# A helical minibinder on a bacterial cyclic nucleotide-binding domain

The surface that the binder covered on this bacterial cyclic nucleotide-binding domain-containing protein was a stretch of β-strands, bordered by a loop and parts of two helices. It mixed exposed hydrophobic side chains with charged and polar ones. Structures and outcomes alike were computed, and no binding measurement lies behind anything said here.

Target sequence: MNINKDLHNLISEIPVFQGFDAEDTEILSQYLFPKELPMDGIVCKEGQHGSFLSFVVSGKLDIIKTVDNKEVIISTISRGDSLGEMALIDGLTRSATVRACNDSTILILRRDSFNTLLEKHPQVGIKILKGVARLLSLNLRKASAQITTYMTMAQ

Starting binder, 77 residues: DYLDDFLDEMDEYFENEEDREEFRKAFKKFLDRPDLTKADLEEFLEEMSKTPNIKNADDFTDEMDDYWDEYKWRRRQ

In silico complex, binder last:
Amino acid sequence: MNINKDLHNLISEIPVFQGFDAEDTEILSQYLFPKELPMDGIVCKEGQHGSFLSFVVSGKLDIIKTVDNKEVIISTISRGDSLGEMALIDGLTRSATVRACNDSTILILRRDSFNTLLEKHPQVGIKILKGVARLLSLNLRKASAQITTYMTMAQ
Amino acid sequence: DYLDDFLDEMDEYFENEEDREEFRKAFKKFLDRPDLTKADLEEFLEEMSKTPNIKNADDFTDEMDDYWDEYKWRRRQ
Repeated sequence: MNINKDLHNLISEIPVFQGFDAEDTEILSQYLFPKELPMDGIVCKEGQHGSFLSFVVSGKLDIIKTVDNKEVIISTISRGDSLGEMALIDGLTRSATVRACNDSTILILRRDSFNTLLEKHPQVGIKILKGVARLLSLNLRKASAQITTYMTMAQ
Repeated sequence: DYLDDFLDEMDEYFENEEDREEFRKAFKKFLDRPDLTKADLEEFLEEMSKTPNIKNADDFTDEMDDYWDEYKWRRRQ
């Protein structure tokens, strides 16, 4: 797989990297690596230590939580989506299991690699942190809206 | 150095400096071996599991597996 040729197009699709120019993307590319997953492959499990941020290059992955010993699919993500933003920042346990629905490829930015990126290229790191903050803000607004919908339906 | 940065992040899994230094030396020596495979990593991790001072052993193994995936990919480039 030739991830380098597709990287510039992918970066433009990912909200975390909004505002990246070609130099930013080239720098970031030095800290990323791809991982291929077969159908049912696990990216991370709910409750495990989180140490990386991921971006979907191709395929579809389910976000899964366990409720009363039953798996619940919360959402499905695909090319251009990211996951693990909180783990990159705080290193706490994963809030959900992520499992491939089909053959998928993701890009991985490990937390230790991100810390090195922050040291050596702080201007790029700041852009990433702003992107993560914006994404977390949007996700919080979406979750709040969903909670309101569920509360209304229960009445 | 990607390896040194990774090793710094792994310090949290050890209670004392002696165990940290022992791990660092062992893993650097392991990575110097030619033609490493996933089975070789699994043997290394099995030997490390005999060390009673590793905190959060499952998380430690996950971090090692994640680093291994990147290490193998970069060597193919």

The target's strands presented Phe33, Pro34, Lys35, Phe52, Ile108 and Arg110. Its Gln48, His49 and Ser51 lay in the loop, Gln30 and Tyr31 in one helix, and Arg111 through Thr116 in the other. The binder laid helix 4 across the loop and strands, with helix 1 mainly against the Arg111 helix. In each trial, a script made one or two substitutions in the parent sequence, meaning the best binder up to that point, and the result was compared with that parent.

## The strand face and the His49 loop

The first trial combined Asp66→Asn and Glu70→Tyr in helix 4, and predicted binding was weaker. Asp66 had rested on the target's Phe52, while Glu70 had lain against Phe33 and formed a salt bridge with Arg110. The variant could not be placed reliably on the target. Losing the salt bridge was a plausible cause, but the two substitutions could not be separated.

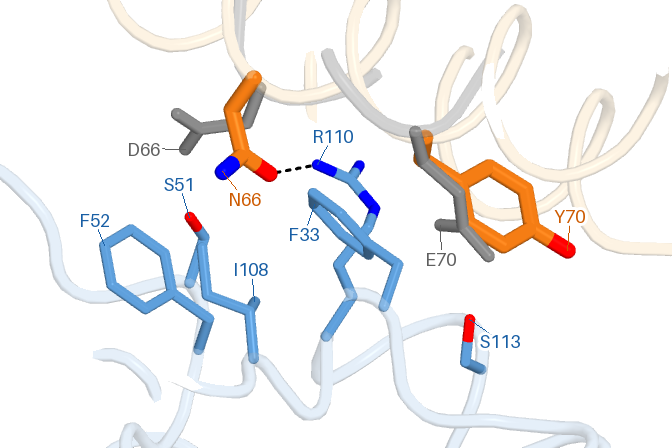
Asp66→Asn and Glu70→Tyr near the target's Phe33, Phe52 and Arg110, with old side chains in gray, new ones in orange and target residues in blue. In every panel, a dashed line is a polar contact in that particular model; the discussion ignores those that don't recur across predictions.

Glu63→Asp, earlier in the same helix, made no appreciable difference to the score. The glutamate had hydrogen-bonded to the target's His49 and Ser51, whereas the aspartate, one methylene shorter, only grazed them. These loop bonds apparently contributed little, as often happens where water competes for the same groups. The parent kept Glu63.

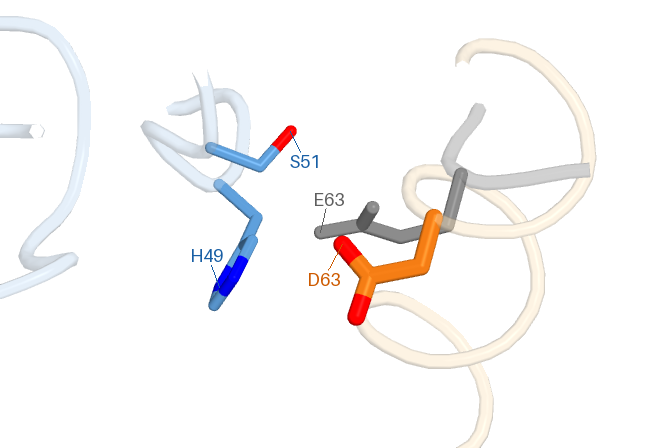
Glu63→Asp beside the target's His49 and Ser51.

Tyr67→Phe together with Glu70→Gln gave a predicted loss. Both original residues had engaged the target's Arg110, the tyrosine by packing and the glutamate by charge. The pair of substitutions removed a hydroxyl and a negative charge while largely preserving shape, yet no dependable binding mode emerged. This suggested that polar chemistry mattered around Arg110, without showing which group was responsible.

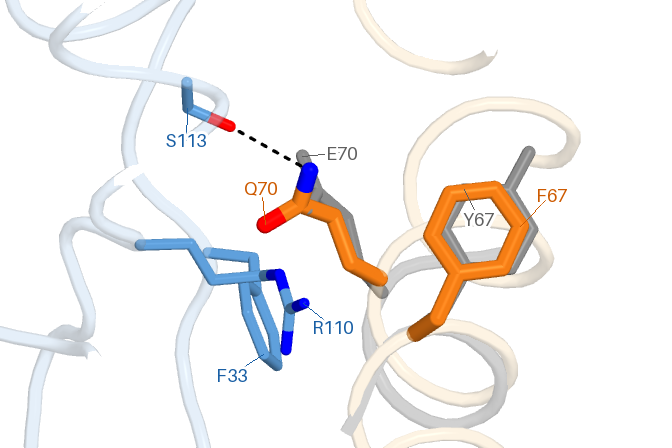
Tyr67→Phe and Glu70→Gln near the target's Phe33, Arg110 and Ser113.

Glu70→Asp on its own was superior by the score and entered the parent sequence. The aspartate kept both the contact with the target's Phe33 and the salt bridge to Arg110. Nearby, the binder's Asp66 shifted from Phe52 to Phe33, and Glu63 gave up its loop hydrogen bonds, settling against Ser51 and close to the like-charged Asp112. These contacts offered no clear explanation, although a shorter side chain may have held the same salt bridge with less flexibility to lose.

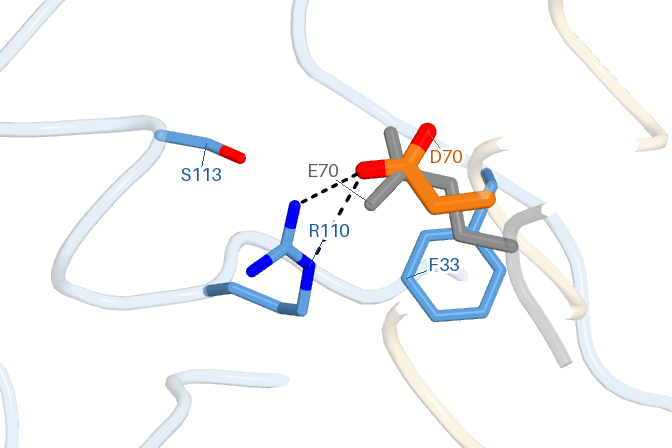
Glu70→Asp with the target's Phe33, Arg110 and Ser113.

When Asn56→Val was paired with Glu63→Asp, the predicted effect was negative, and neither was kept. Position 56, in a binder loop, had no lasting contact with the target in either form. Asp63 hydrogen-bonded to the target's Ser51 and was no longer close to Asp112, so the interface did not account for the loss. A β-branched valine may have suited the loop poorly, but it was never tested alone.

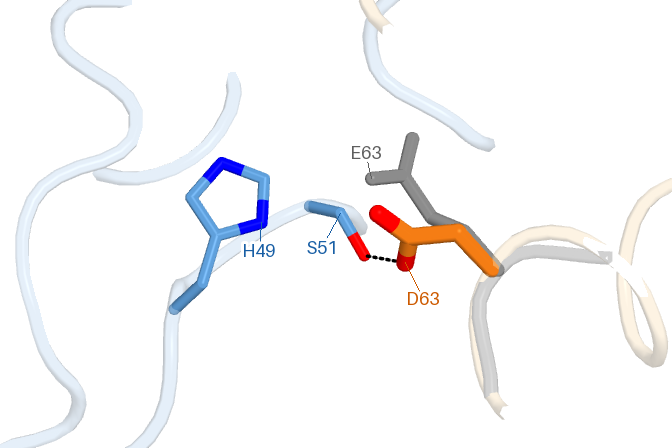
Glu63→Asp beside the target's His49 and Ser51.

## Helix 1 and the Lys35 edge

Tyr2→Leu and Asp5→Gly, both in helix 1, together brought a predicted gain and were carried forward. In the parent, Tyr2 had hydrogen-bonded to the target's Arg110, and Asp5 had bonded to Thr116 while sitting near the negative Glu119. Leu2 instead packed against Tyr31, and Gly5 made only glancing contact with Asp112 and Thr116. In helix 4, Glu63 regained its bond to His49 and Asp66 returned to Phe52. New hydrophobic packing, relief of charge repulsion or both could have been responsible.

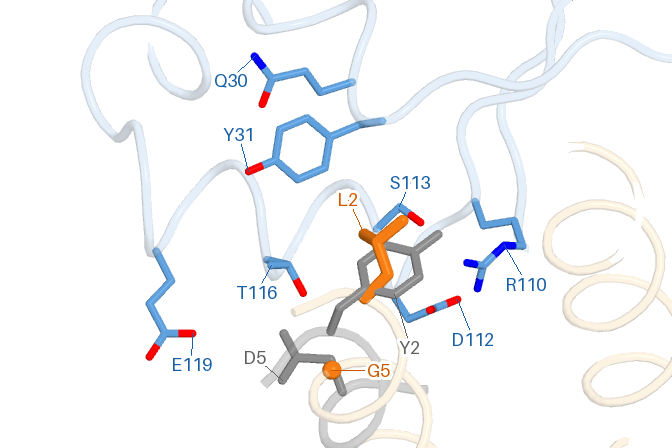
Tyr2→Leu and Asp5→Gly near the target's Tyr31, Arg110, Asp112, Thr116 and Glu119.

Asp69→Glu in helix 4 was predicted to be tolerated, with no advantage that earned it a place in the parent. Both acids lay against the target's Phe33 and formed a salt bridge with Lys35. The long, flexible lysine could presumably meet a carboxylate at either distance.

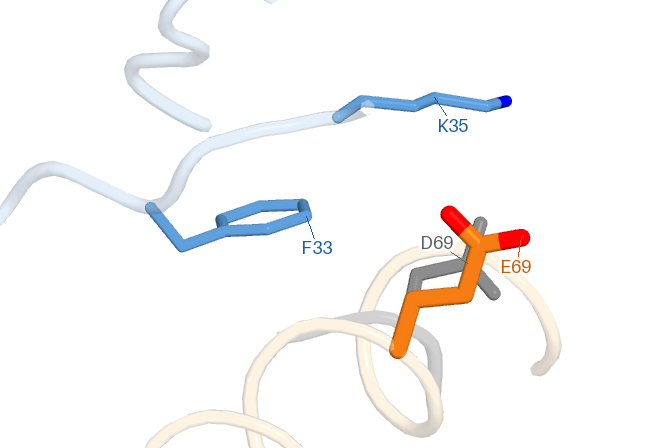
Asp69→Glu with the target's Phe33 and Lys35.

Back in helix 1, Glu9→Asp left predicted binding essentially unchanged and was set aside. Glu9 had touched the target's Asp112 and hydrogen-bonded to Asn115. The aspartate still touched Asp112, but lost the hydrogen bond and brought its charge close to that acid. That neither change registered suggested a loosely constrained position.

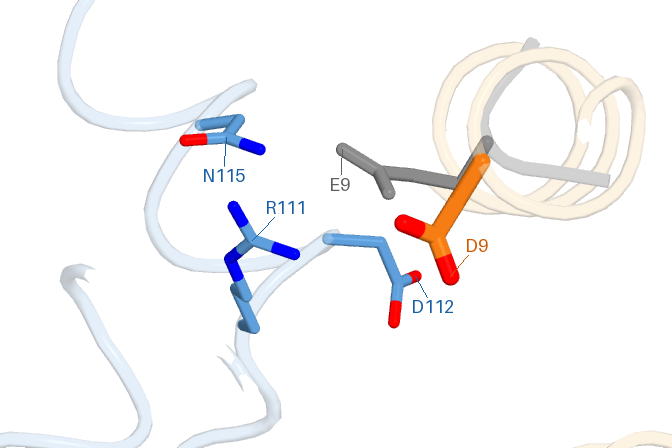
Glu9→Asp beside the target's Arg111, Asp112 and Asn115.

## Around Arg110 and the flanking helices

Tyr67→Arg in helix 4 was predicted to be severely damaging. The tyrosine had packed against the target's Arg110, an arrangement in which an aromatic ring can interact favorably with the guanidinium group. With arginine there, the complex had no convincing modelled arrangement. The likely reason was that a packing surface had been replaced with a positive charge facing another positive charge.

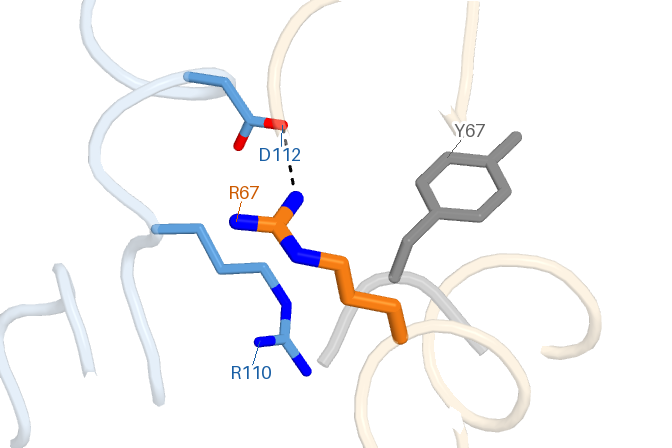
Tyr67→Arg near the target's Arg110 and Asp112.

A large predicted loss followed when Asp69→Ile was combined with Asp70→Tyr. The two aspartates had lain against the target's Phe33 and formed salt bridges with Lys35 and Arg110, respectively. Neither replacement could supply that charge, and the binder's position became uncertain. All three variants lacking an acid at position 70 had now fared worse, which pointed toward the Arg110 salt bridge, though each had carried a second substitution.

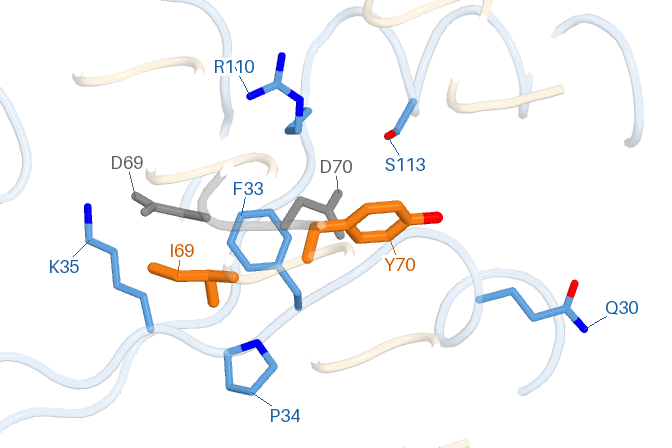
Asp69→Ile and Asp70→Tyr near the target's Phe33, Lys35 and Arg110.

Reversing a helix 1 charge with Glu9→Lys was about neutral by the score, so the parent stayed as it was. The lysine kept the contact with the target's Asp112, lost the bond to Asn115 and approached the positive Arg111. Helix 4 rearranged its contacts with the target's loop, and its Asp69 lost the salt bridge to Lys35. Position 9 thus accepted either charge, and the Lys35 bridge appeared dispensable, at least in this variant.

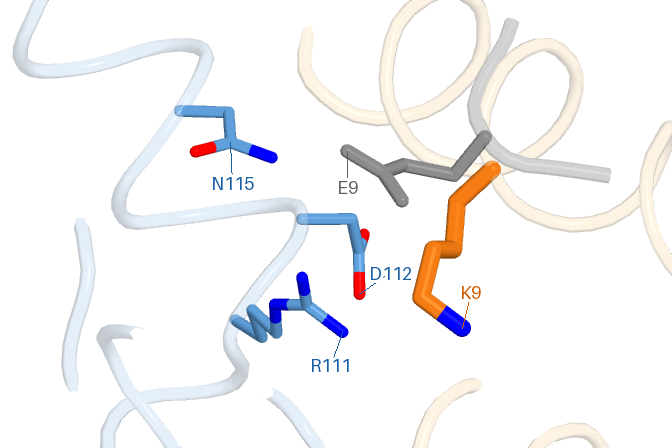
Glu9→Lys beside the target's Arg111, Asp112 and Asn115.

With Arg74→Trp, near the end of helix 4, predicted binding was far weaker. The arginine had hydrogen-bonded to the backbone of the target's Gln30 and Leu32, and the tryptophan variant found no well-defined placement. A guanidinium on a long side chain can donate to several backbone carbonyls at once, which a rigid indole with a single NH probably could not reproduce.

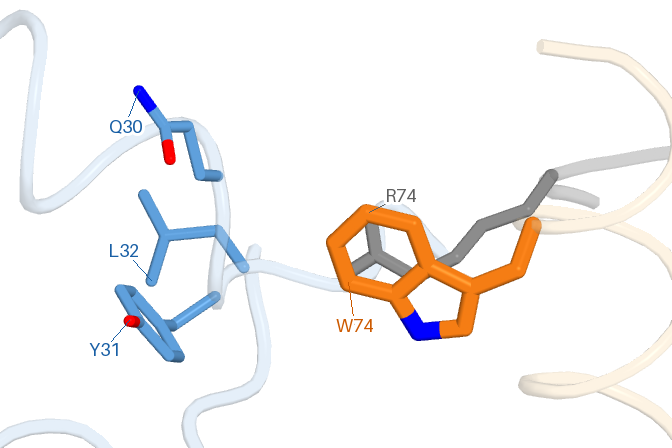
Arg74→Trp near the target's Gln30, Tyr31 and Leu32.

## The Phe52 patch and its surroundings

Asp66→Leu, in the middle of helix 4, was predicted to be advantageous and became part of the parent sequence. The aspartate had touched only the target's Phe52, whereas leucine packed against Phe33, Phe52, Ile108 and Arg110. The binder's Asp62 also gained a hydrogen bond to Gln48, while Glu63 lost its bond to His49. Leucine probably filled a largely nonpolar patch where a carboxylate was costly to bury. The asparagine tried earlier, alongside another substitution, would have left this position polar.

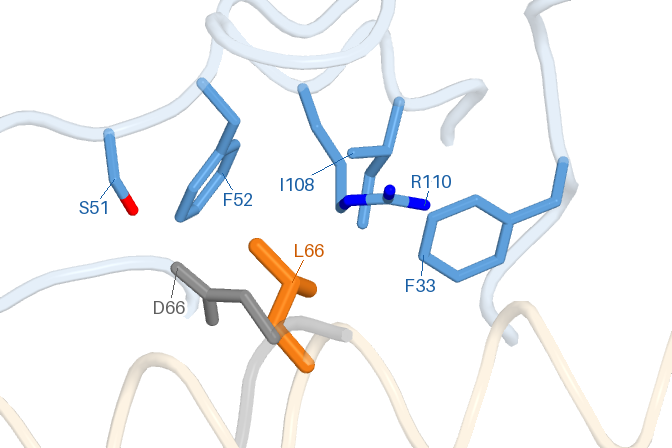
Asp66→Leu among the target's Phe33, Phe52, Ile108 and Arg110.

Asp59→Asn, toward the start of helix 4, produced neither a predicted gain nor a loss and was not retained. Acid and amide both rested on the target's His49, and the binder's Glu63 merely exchanged its hydrogen bond to Ser51 for a packing contact. The charge at position 59 seemed unimportant.

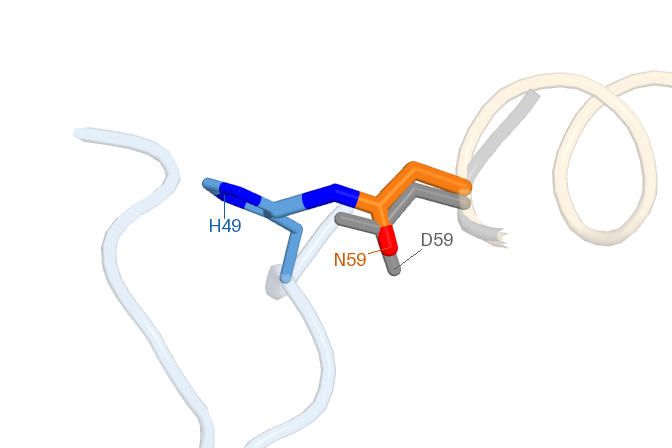
Asp59→Asn against the target's His49.

Arg74→Leu was markedly inferior by the score. The backbone hydrogen bonds to the target's Gln30 and Leu32 disappeared, and leucine made no persistent contact in their place. Since both a large aromatic and a smaller aliphatic residue had fared so poorly, the loss was better explained by the missing arginine interactions than by crowding.

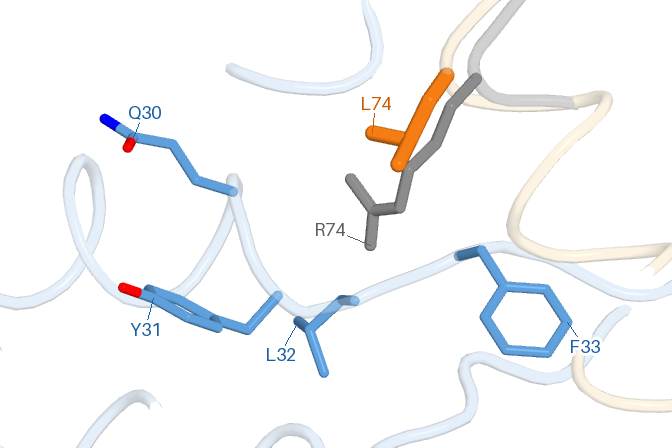
Arg74→Leu near the target's Gln30, Tyr31, Leu32 and Phe33.

Asp69→Glu, now in the parent containing Leu66, again had no notable predicted effect and was not adopted. The glutamate preserved the salt bridge to the target's Lys35 and added a contact with Phe33, while the binder's Glu63 switched its hydrogen bond from Ser51 to His49. The two acids had been interchangeable in both backgrounds.

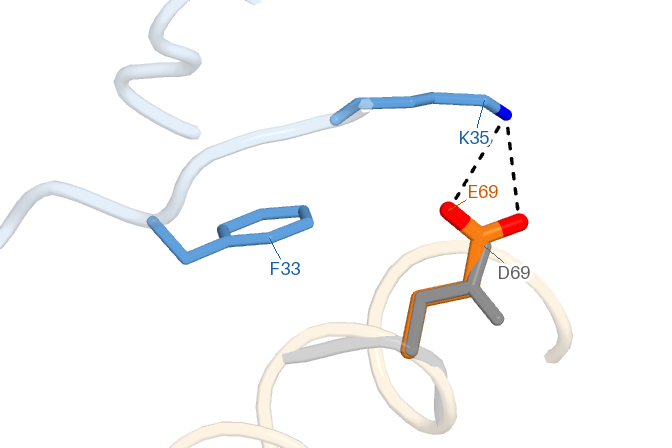
Asp69→Glu with the target's Phe33 and Lys35.

## What this surface asks of a binder

The best design carried Tyr2→Leu, Asp5→Gly, Asp66→Leu and Glu70→Asp. It was far superior to the starting binder by the score, and its interface was modelled with confidence.

Final binder sequence: DLLDGFLDEMDEYFENEEDREEFRKAFKKFLDRPDLTKADLEEFLEEMSKTPNIKNADDFTDEMDLYWDDYKWRRRQ

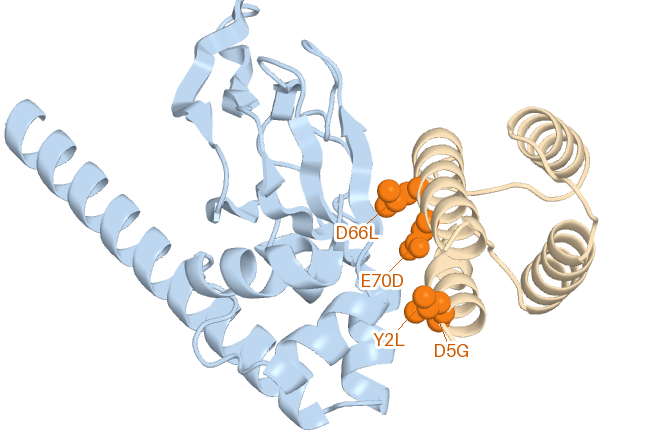
The whole final complex, with the target in pale blue, the binder in pale orange and side chains that differ from the start as orange spheres.

The predictions favored a helix 4 that matched the mixed chemistry of the target's strands. That meant leucine at position 66 for the Phe33, Phe52 and Ile108 patch, with Tyr67 and an acid at 70, preferably aspartate, both engaging Arg110. Arg74 secured the end of the helix to the backbone of Gln30 and Leu32. The binder's Trp73 covered Phe33 and Pro34, but was never varied. In helix 1, the favored pair was Leu2, against the target's Tyr31, Ser113 and Thr116, and Gly5, although their separate contributions remained unknown.

The binder's edges were more permissive, accepting either charge at position 9, acid or amide at 59, and either acid at 69 and, as a single substitution, at 63. The predictions argued against a positive charge at 67, against hydrophobic replacements for Arg74 and, less conclusively, against removing the acid at 70. They favored hydrophobic side chains where the target offered a nonpolar surface, and charged or hydrogen-bonding partners for Arg110 and the exposed backbone.